# Fitting an antibody Fv to an acidic loop on integration host factor

The most distinctive residue of this site is a glutamate in a short Gly-Glu-Val-Gly loop, just ahead of a helix carrying more glutamates. It belongs to the target, an actinobacterial-type integration host factor from Atopobiaceae, of which the sequence below may be one domain. All structures and outcomes here come from computed predictions of the interface, not from binding measurements.

Target sequence: MAGELRHISSSEVARELALRSAEARRATKRFKESIARGEVGVEEAFDSPLVARVRVVSFLQCFRGIGPTIANDFMSQAHVAPDRRVGGLGPHQREKLVDLVGRVLERQR

Starting Fv: VH: QVQLQESGPGLVAPSQSLSITCTVSGFSLFTSNVNWVRQPPGKGLEWLGMIFYGGGEGYNSALKSRLSISKDNSKSQVFLKMNSLHTDDTARYYCARTRGSGFKYWGQGTTLTVSS VL: DIVLTQSPASLSASVGETVTITCRASGNIGVALAWYQQKQGKSPQLLVYYNIILMDGVPSRFSGSGSGTQYSLKINSLQPDDFGSYYCQHTGYPPATFGGGTKLEIK

Predicted starting complex, target first:
């Protein structure tokens, strides 16, 4: 594992990582669009590596019914720093945000 | 703990309809998607369809005219209905929950035999 | 619908060998590919998702690779527990589809 990471400087490995990074960004965009369409389960969305580097405030706005005001309010309630990324959420913060998002989605049915 | 459990009739005559229930626990159908997959004896996995938590369904195009998926969120149940059964529909039927773009959680499956 | 063509359909190998199973998609599916292992009489188990990410508890001798329409699952240094059936799956939206499967048997 660690030895393979130390080989990333070779030109062939660097090219492969660039291709994988581009694919990952494209997959993240489609994933966020799927969230907006109600096609990704809420816990699935929070746990996905595709959004781990996305800012929480932006990620929350992918869900129907959550705009900037609601997203910032939810982050305040869960004690999440403004710049936090989804992968950096603590377990209790994630649980709180999942609950808040779920309540919004349940009201829309 | 996340669990899914299928229940169905076991044996059904050709031309009749199948109804299988997936009962779930440890997660909410208000916020999660459920898929149906079958596997004929000695053969591969075949995706049948799914129901999205946000509304709508998707189906395997080859089977779409015979399939219907529905749910009752408050009862934590997802239903698979298949009309006009053939002996080729004999299989183990699974429900599964999507996570991370894969099916991490599967039921044990329930066997359907279509025979006269 | 995306069609996945999995090969080989059957493969015999010995403990300690390295094997590669391939999955070809009828259209570009990007990273939306999963791999499953199924032991006889049991439900399928997710091994790899998003093409390259191993599920927790899956040994590092398993690896997924590929892009676009060509994908592979490689299993280094086969162990007795690795024998069984393997399936690829398109996990994107619209409809998910499975490959035809590869039965990996002990030689």
């Amino acid at each position: 594992m660690a030895g393979e990471l130390r080989h990333i400087s070779s030109s062939e490995v660097a090219r492969e990582l660039a291709l994988r990074s581009a694919e990952a960004r494209r997959a993240t965009k489609r994933f966020k669009e799927s969230i907006a369409r109600g096609e990704v389960g809420v816990e699935e969305a929070f746990d996905s590596p595709l959004v781990a580097r996305v800012r929480v405030v932006s990620f929350l706005q992918c869900f129907r019914g959550i705009g900037p005001t609601i997203a910032n309010d939810f982050m305040s309630q869960a004690h999440v720093a403004p710049d936090r990324r989804v992968g950096g959420l603590g377990p209790h913060q994630r649980e709180k945000l999942v609950d808040l998002v779920g309540r919004v989605l349940e009201r829309q049915r | 703990q996340v669990q899914l459990q299928e229940s169905g009739p076991g044996l059904v005559a050709p031309s009749q309809s199948l109804s299988i229930t997936c009962t779930v626990s440890g997660f909410s159908l208000f916020t999660s998607n459920v898929n149906w997959v079958r596997q004929p004896p000695g053969k591969g996995l075949e995706w049948l369809g799914m129901i999205f938590y946000g509304g709508g369904e998707g189906y395997n195009s080859a089977l779409k005219s015979r399939l219907s998926i529905s749910k009752d969120n408050s009862k934590s149940q997802v239903f698979l209905k298949m009309n006009s059964l053939h002996t080729d529909d004999t299989a183990r039927y699974y429900c599964a929950r999507t996570r991370g773009s894969g099916f991490k959680y599967w039921g044990q499956g329930t066997t359907l035999t279509v025979s006269s | 619908d995306i069609v996945l063509t999995q090969s080989p359909a059957s493969l015999s190998a010995s403990v300690g060998e390295t094997v590669t199973i391939t999955c070809r998609a009828s259209g570009n599916i990007g990273v939306a590919l999963a791999w499953y292992q199924q032991k006889q009489g049991k439900s399928p188990q997710l091994l790899v998702y998003y093409n390259i990410i191993l599920m927790d508890g899956v040994p590092s001798r398993f690896s997924g690779s590929g892009s676009g329409t060509q994908y592979s699952l490689k299993i280094n240094s086969l162990q007795p527990d690795d024998f069984g059936s393997y399936y690829c799956q398109h996990t994107g939206y619209p409809p998910a589809t499975f490959g035809g499967g590869t039965k990996l048997e002990i030689k």

HC and LC mark the binder's heavy and light chains, each numbered sequentially. At the start, HC Asn33, Phe52, Tyr53 and Gly54 gathered around the target's Gly38–Gly41 loop. HC Thr31 paired backbones with target Val42, HC Arg97 formed a salt bridge with target Glu43, and HC Phe30 lay against target Glu106 and Arg109. LC Tyr50 and Ile53 covered target Pro49. Each candidate was a single swap made on the baseline, the best design up to that point.

## 1. HC Gly54→Asn

HC Gly54→Asn, in CDR-H2, was predicted to improve binding. Glycine had made a backbone hydrogen bond with target Gly38. Asparagine rested against that residue and hydrogen-bonded to the backbone of both target Arg37 and Gly38, while HC Ser101 gained a hydrogen bond to target Glu44. An amide suits exposed backbone, which probably explains the gain. This candidate became the baseline.

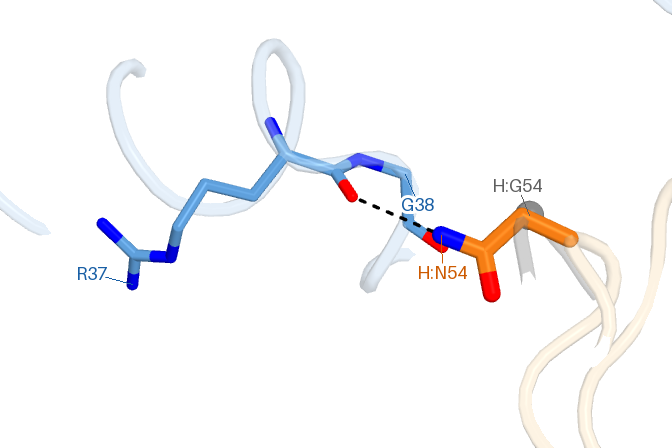
HC Gly54→Asn beside target Arg37 and Gly38, with the old side chain gray, the new one orange and target residues blue. Dashes in these pictures mark polar contacts in a single prediction; the discussion ignores those that don't recur across predictions.

## 2. HC Phe52→Lys

Predicted affinity was lower with HC Phe52→Lys in CDR-H2. Lysine kept the ring's contact with target Glu39 and added a salt bridge to it. Elsewhere, LC Ile52 met target Arg20, but HC Ser101 lost its hydrogen bond to target Glu44. The charge pair apparently did not make up for losing the ring and that bond.

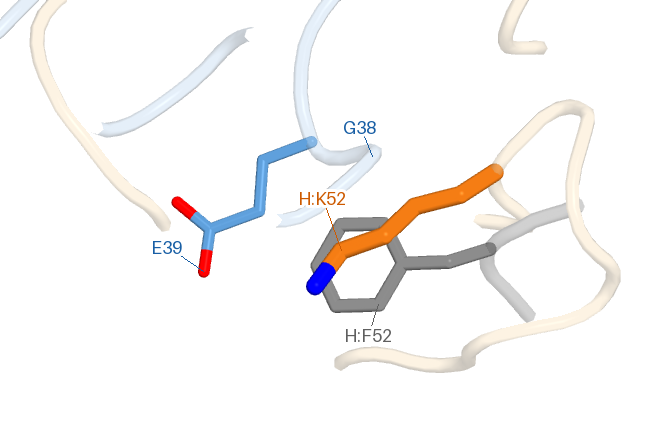
HC Phe52→Lys with target Gly38 and Glu39.

## 3. HC Gly100→His

The CDR-H3 swap HC Gly100→His was predicted to be beneficial. Glycine had only grazed target Glu44, and histidine grazed both Glu44 and Asp47. Such light contacts explain little, although replacing a flexible glycine may have steadied the loop. The swap was carried forward alongside HC Asn54.

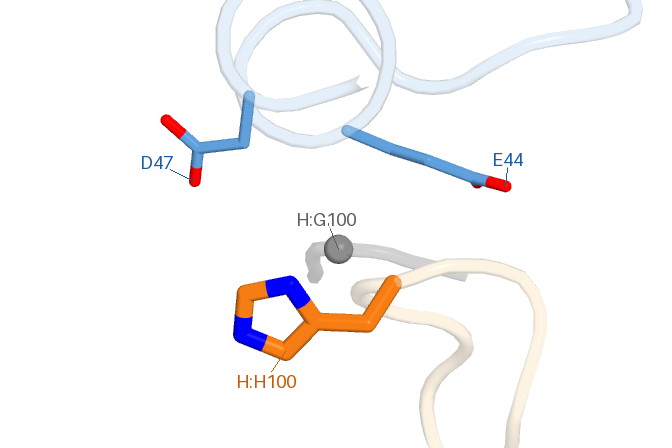
HC Gly100→His near target Glu44 and Asp47.

## 4. HC Phe30→Leu

HC Phe30→Leu, in CDR-H1, was predicted to be harmful. Leucine still leaned on target Glu106, but HC Asn54 no longer sat against target Gly38. A smaller, branched side chain may have supported this edge of the interface less well than a flat ring.

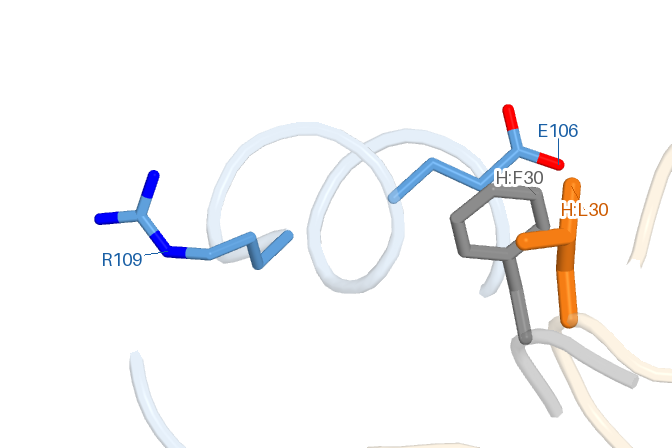
HC Phe30→Leu with target Glu106 and Arg109.

## 5. HC Ser101→Tyr

With HC Ser101→Tyr in CDR-H3, the Fv was far less likely to bind, by the model. Serine had hydrogen-bonded to target Glu44 through both backbone and side chain, whereas tyrosine found no lasting contact with the target. A small hydroxyl can approach a carboxylate alongside its own backbone, and the bulky ring probably could not fit that arrangement.

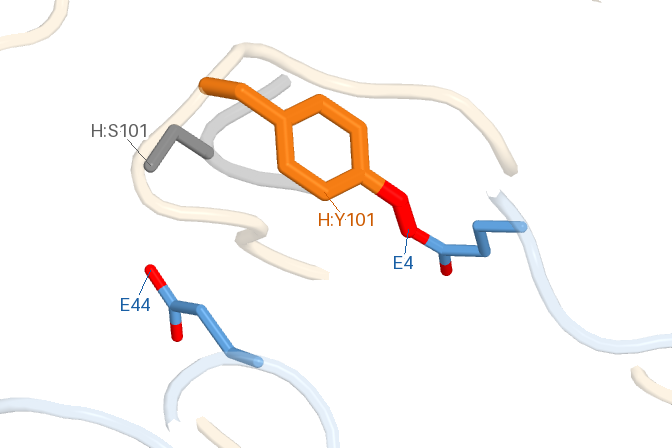
HC Ser101→Tyr with target Glu4 and Glu44.

## 6. LC Pro94→Thr

LC Pro94→Thr, in CDR-L3, was predicted to impair binding. Neither residue touched the target consistently, so contacts do not explain the result. Proline restricts the backbone and may have helped hold the loop's shape.

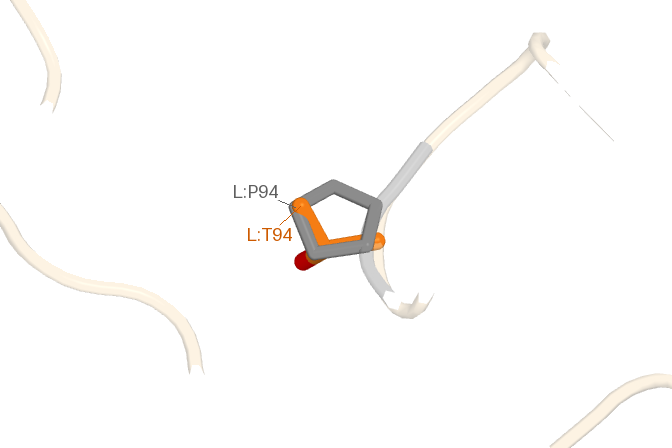
LC Pro94→Thr, with no target residue close enough to draw.

## 7. HC Arg99→Asn

Predicted affinity was higher after HC Arg99→Asn in CDR-H3. Arginine had lain against target Glu43 and formed salt bridges with Glu43 and Asp47, while asparagine merely brushed target Glu44. Meanwhile, LC Val31 gained contact with target Glu23.

The local contacts alone would suggest a loss. Surface salt bridges carry costs in desolvation and side-chain freedom, however, and the shorter residue may have let the Fv settle more comfortably. HC Asn99 joined Asn54 and His100 in the baseline.

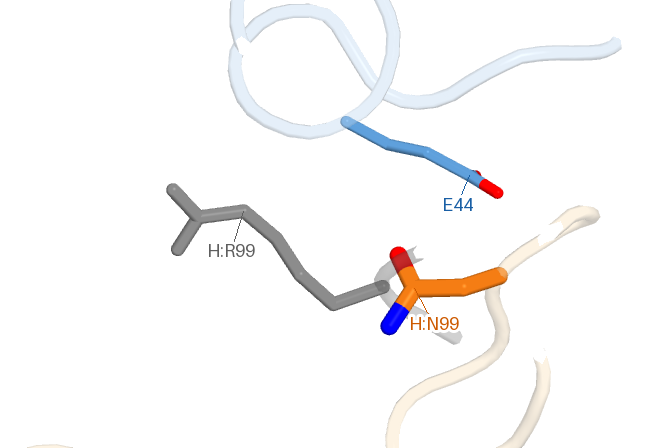
HC Arg99→Asn near target Glu44, with the old binder laid onto the new pose.

## 8. HC Phe30→Arg

HC Phe30→Arg was predicted to be strongly deleterious. Arginine stayed against target Glu106 and formed a salt bridge with it, but the binder shifted. HC Thr31 and Ser32 gained hydrogen bonds to target Glu43, while HC Asn54 lost its hold on target Arg37 and Gly38. The new polar contacts seem to have been a poor trade for that grip on the backbone.

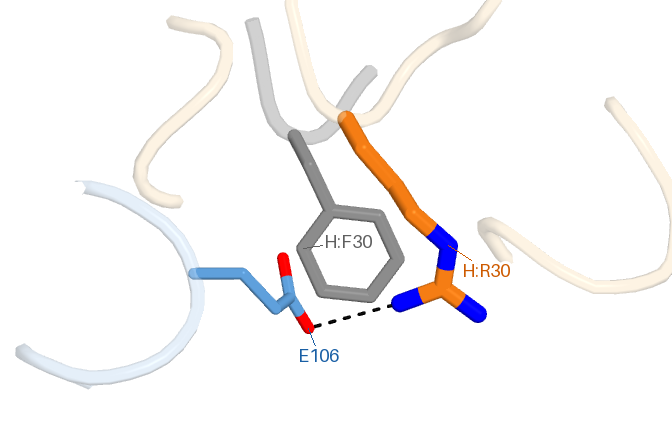
HC Phe30→Arg beside target Glu106.

## 9. HC Phe30→Leu

HC Phe30→Leu, now on the baseline containing HC Asn99, was again predicted to impair binding. Both residues contacted target Glu106, and this time nothing was lost elsewhere. The repeat suggests that the ring itself mattered, beyond any effect on HC Asn54.

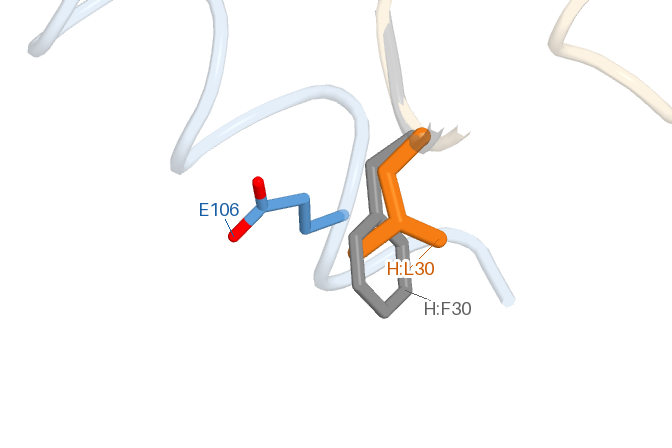
HC Phe30→Leu beside target Glu106.

## 10. HC Thr98→Val

HC Thr98→Val, in CDR-H3, was predicted to be neutral. Valine, similar in shape but lacking the hydroxyl, turned a glancing contact with target Glu44 into a closer one, while LC Val31 lost contact with target Glu23. The effects may have cancelled, and the baseline kept threonine.

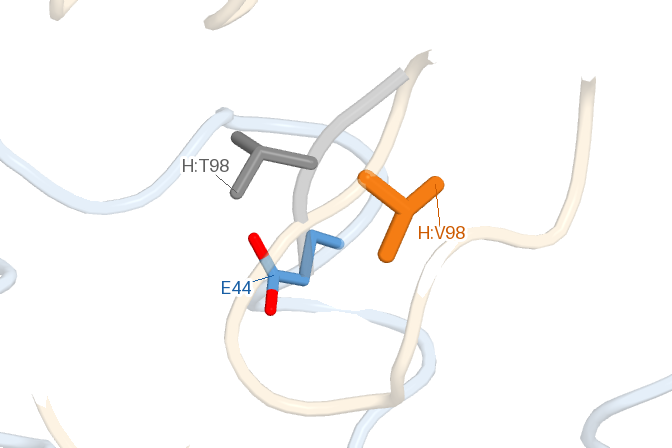
HC Thr98→Val next to target Glu44.

## 11. HC Ser32→Asn

The CDR-H1 swap HC Ser32→Asn left the Fv less likely to bind, by the model. Serine had skimmed target Gly41. Asparagine skimmed both Gly41 and Glu43, and the pose moved. There may have been too little room for a larger residue so near the target loop.

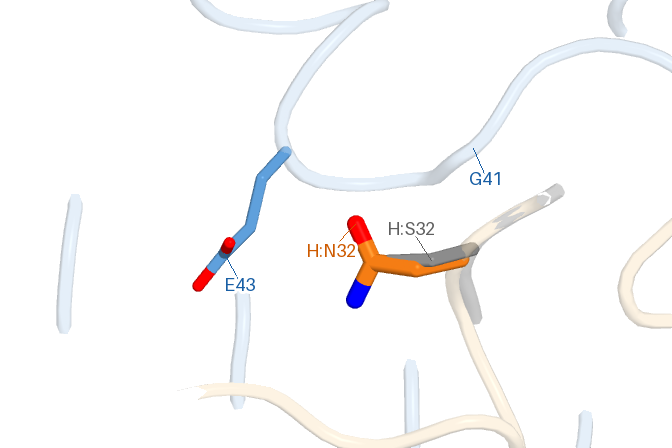
HC Ser32→Asn with target Gly41 and Glu43.

## 12. HC Phe30→Tyr

HC Phe30→Tyr was predicted to be harmless, though it brought no gain. Tyrosine lay against target Glu106 as phenylalanine had, consistent with their shared six-membered ring providing the useful surface. Phenylalanine stayed in the baseline.

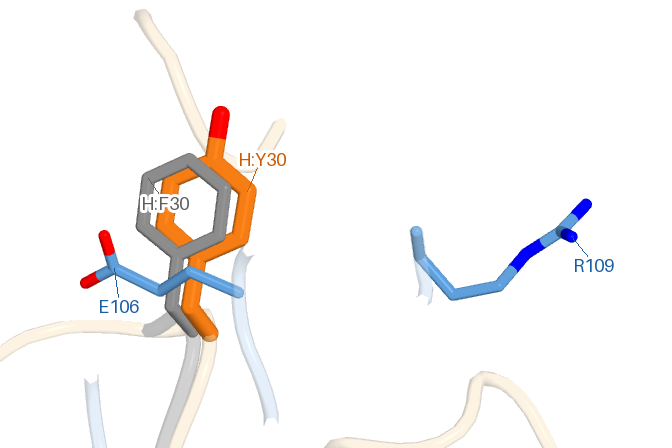
HC Phe30→Tyr with target Glu106 and Arg109.

## 13. HC Thr31→Leu

Predicted affinity was lower for HC Thr31→Leu in CDR-H1. The backbone hydrogen bond and packing with target Val42 both survived, and HC Phe30 even gained contact with target Leu105. The contacts do not account for the drop, though leucine may have been too large for the position.

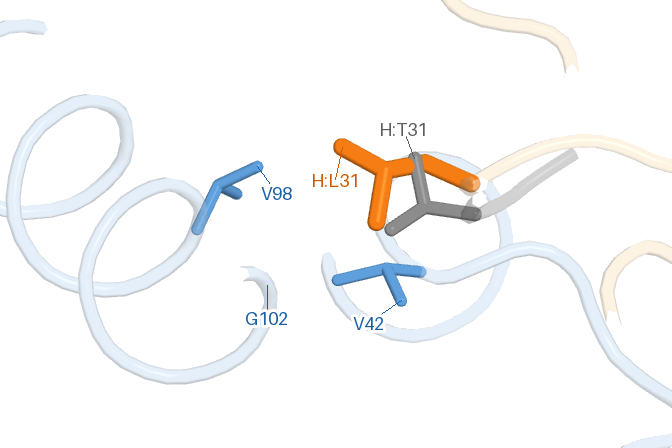
HC Thr31→Leu among target Val42, Val98 and Gly102.

## 14. HC Phe52→Asn

HC Phe52→Asn was predicted to be deleterious. Asparagine touched target Gly38 as well as Glu39, but the binder moved. LC Tyr93 reached target Glu39, while HC Asn54 lost its hydrogen bond and packing with target Gly38. Together with the lysine result, this suggests that the broad ring helped seat the binder on the loop.

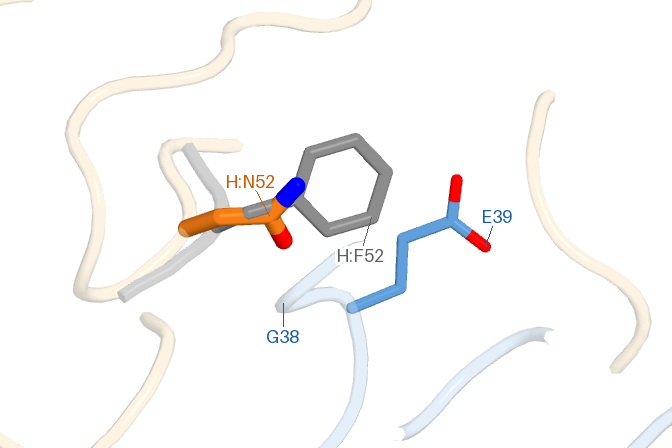
HC Phe52→Asn with target Gly38 and Glu39.

## 15. HC Phe30→His

HC Phe30→His was predicted to impair binding severely. Histidine kept the contact with target Glu106, yet the pose changed. LC Tyr93 met target Glu39, and HC Asn54 lost both its hydrogen bond to the target Arg37 backbone and its packing against Gly38. A smaller, more polar ring was apparently no substitute for phenylalanine.

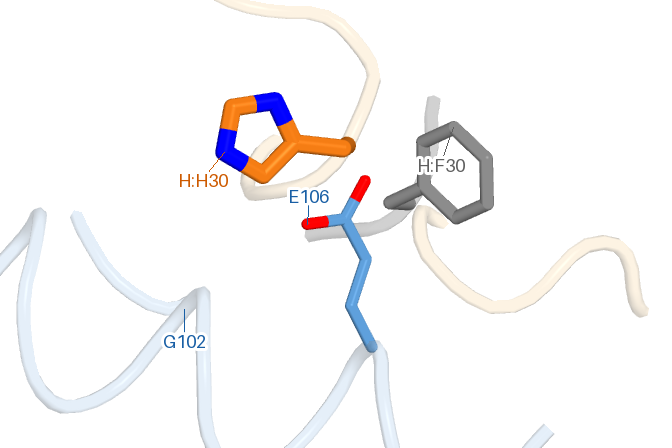
HC Phe30→His near target Gly102 and Glu106.

## 16. HC Thr31→Asp

Predicted affinity was far lower with HC Thr31→Asp. Aspartate retained threonine's backbone pairing and packing with target Val42, so no lost contact explains the result. A plausible cause is the cost of placing a negative charge against a hydrophobic residue in an already acidic region.

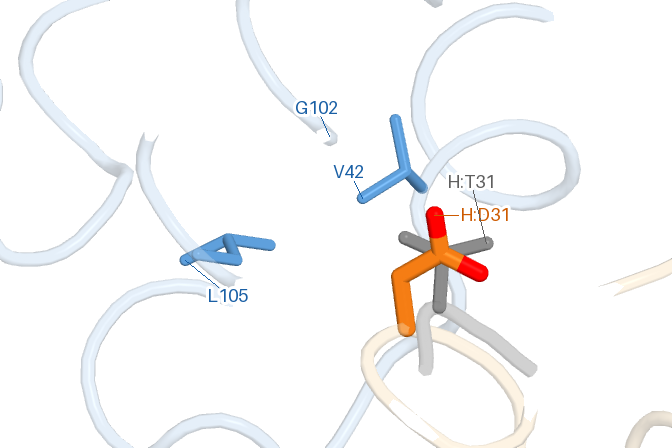
HC Thr31→Asp among target Val42, Gly102 and Leu105.

## 17. HC Asn33→Gln

HC Asn33→Gln, in CDR-H1, was predicted to be harmful. Asparagine had hydrogen-bonded to the backbone of target Glu39. The longer glutamine bonded instead to the target's Gly41 backbone and to Glu44, and HC His100 gained packing against that glutamate. The original bond's placement seems to have been worth more than these replacements.

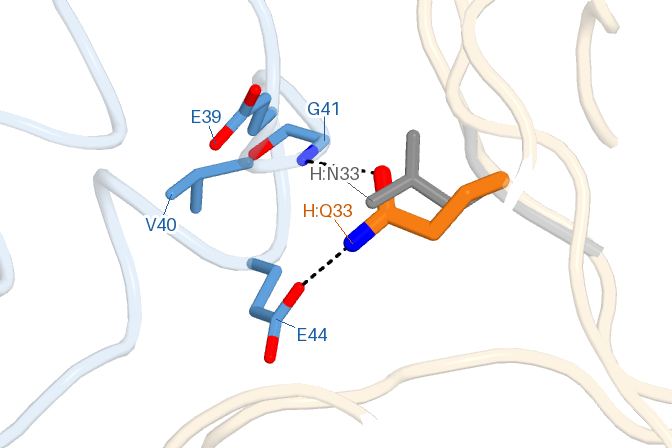
HC Asn33→Gln with target Glu39, Val40, Gly41 and Glu44.

## The final design and what the target wants

The best design was candidate 7, combining HC Gly54→Asn, Gly100→His and Arg99→Asn. Its predicted affinity was far higher than that of the starting Fv, and its interface was modelled with confidence.

Final Fv: VH: QVQLQESGPGLVAPSQSLSITCTVSGFSLFTSNVNWVRQPPGKGLEWLGMIFYNGGEGYNSALKSRLSISKDNSKSQVFLKMNSLHTDDTARYYCARTNHSGFKYWGQGTTLTVSS VL: DIVLTQSPASLSASVGETVTITCRASGNIGVALAWYQQKQGKSPQLLVYYNIILMDGVPSRFSGSGSGTQYSLKINSLQPDDFGSYYCQHTGYPPATFGGGTKLEIK

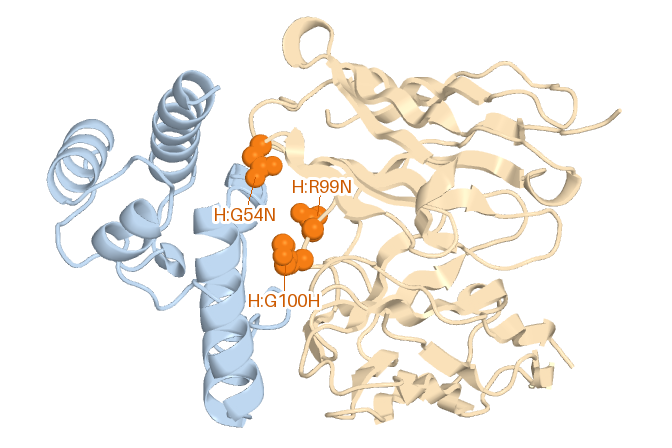
The whole final complex, with the target pale blue, the binder pale orange and side chains that differ from the start as orange spheres.

In the final model, HC His100 lay against target Phe31 and made a backbone hydrogen bond to target Glu44. HC Tyr53 covered target Gly38, Val40, Gly41 and Leu105, and HC Arg97 kept its salt bridge with target Glu43. LC Tyr49, Tyr50 and Ile53 surrounded target Pro49, while LC Val31 and Ile52 reached the helical stretch from target Leu17 to Ala24. Apart from HC His100, these positions were never varied, so their preferences remain untested.

The predictions favor a binder that meets the target loop's backbone with short amides, namely asparagine at HC 33 and HC 54, supported by phenylalanine at HC 52 against target Glu39. They favor phenylalanine or tyrosine at HC 30 against target Glu106, a compact, uncharged threonine at HC 31 against target Val42, and a small serine at HC 32. Around target Glu44, they prefer asparagine at HC 99, histidine at HC 100 and serine at HC 101, with either threonine or valine at HC 98.

The predictions argue against extra bulk at HC 31, 32, 33 or 101, an acid at HC 31, leucine or histidine at HC 30, and threonine in place of LC Pro94. They also argue against adding positive charge simply because the site is acidic. At HC 30, 52 and 99, a neutral residue was predicted to give better binding than a basic one that formed a salt bridge.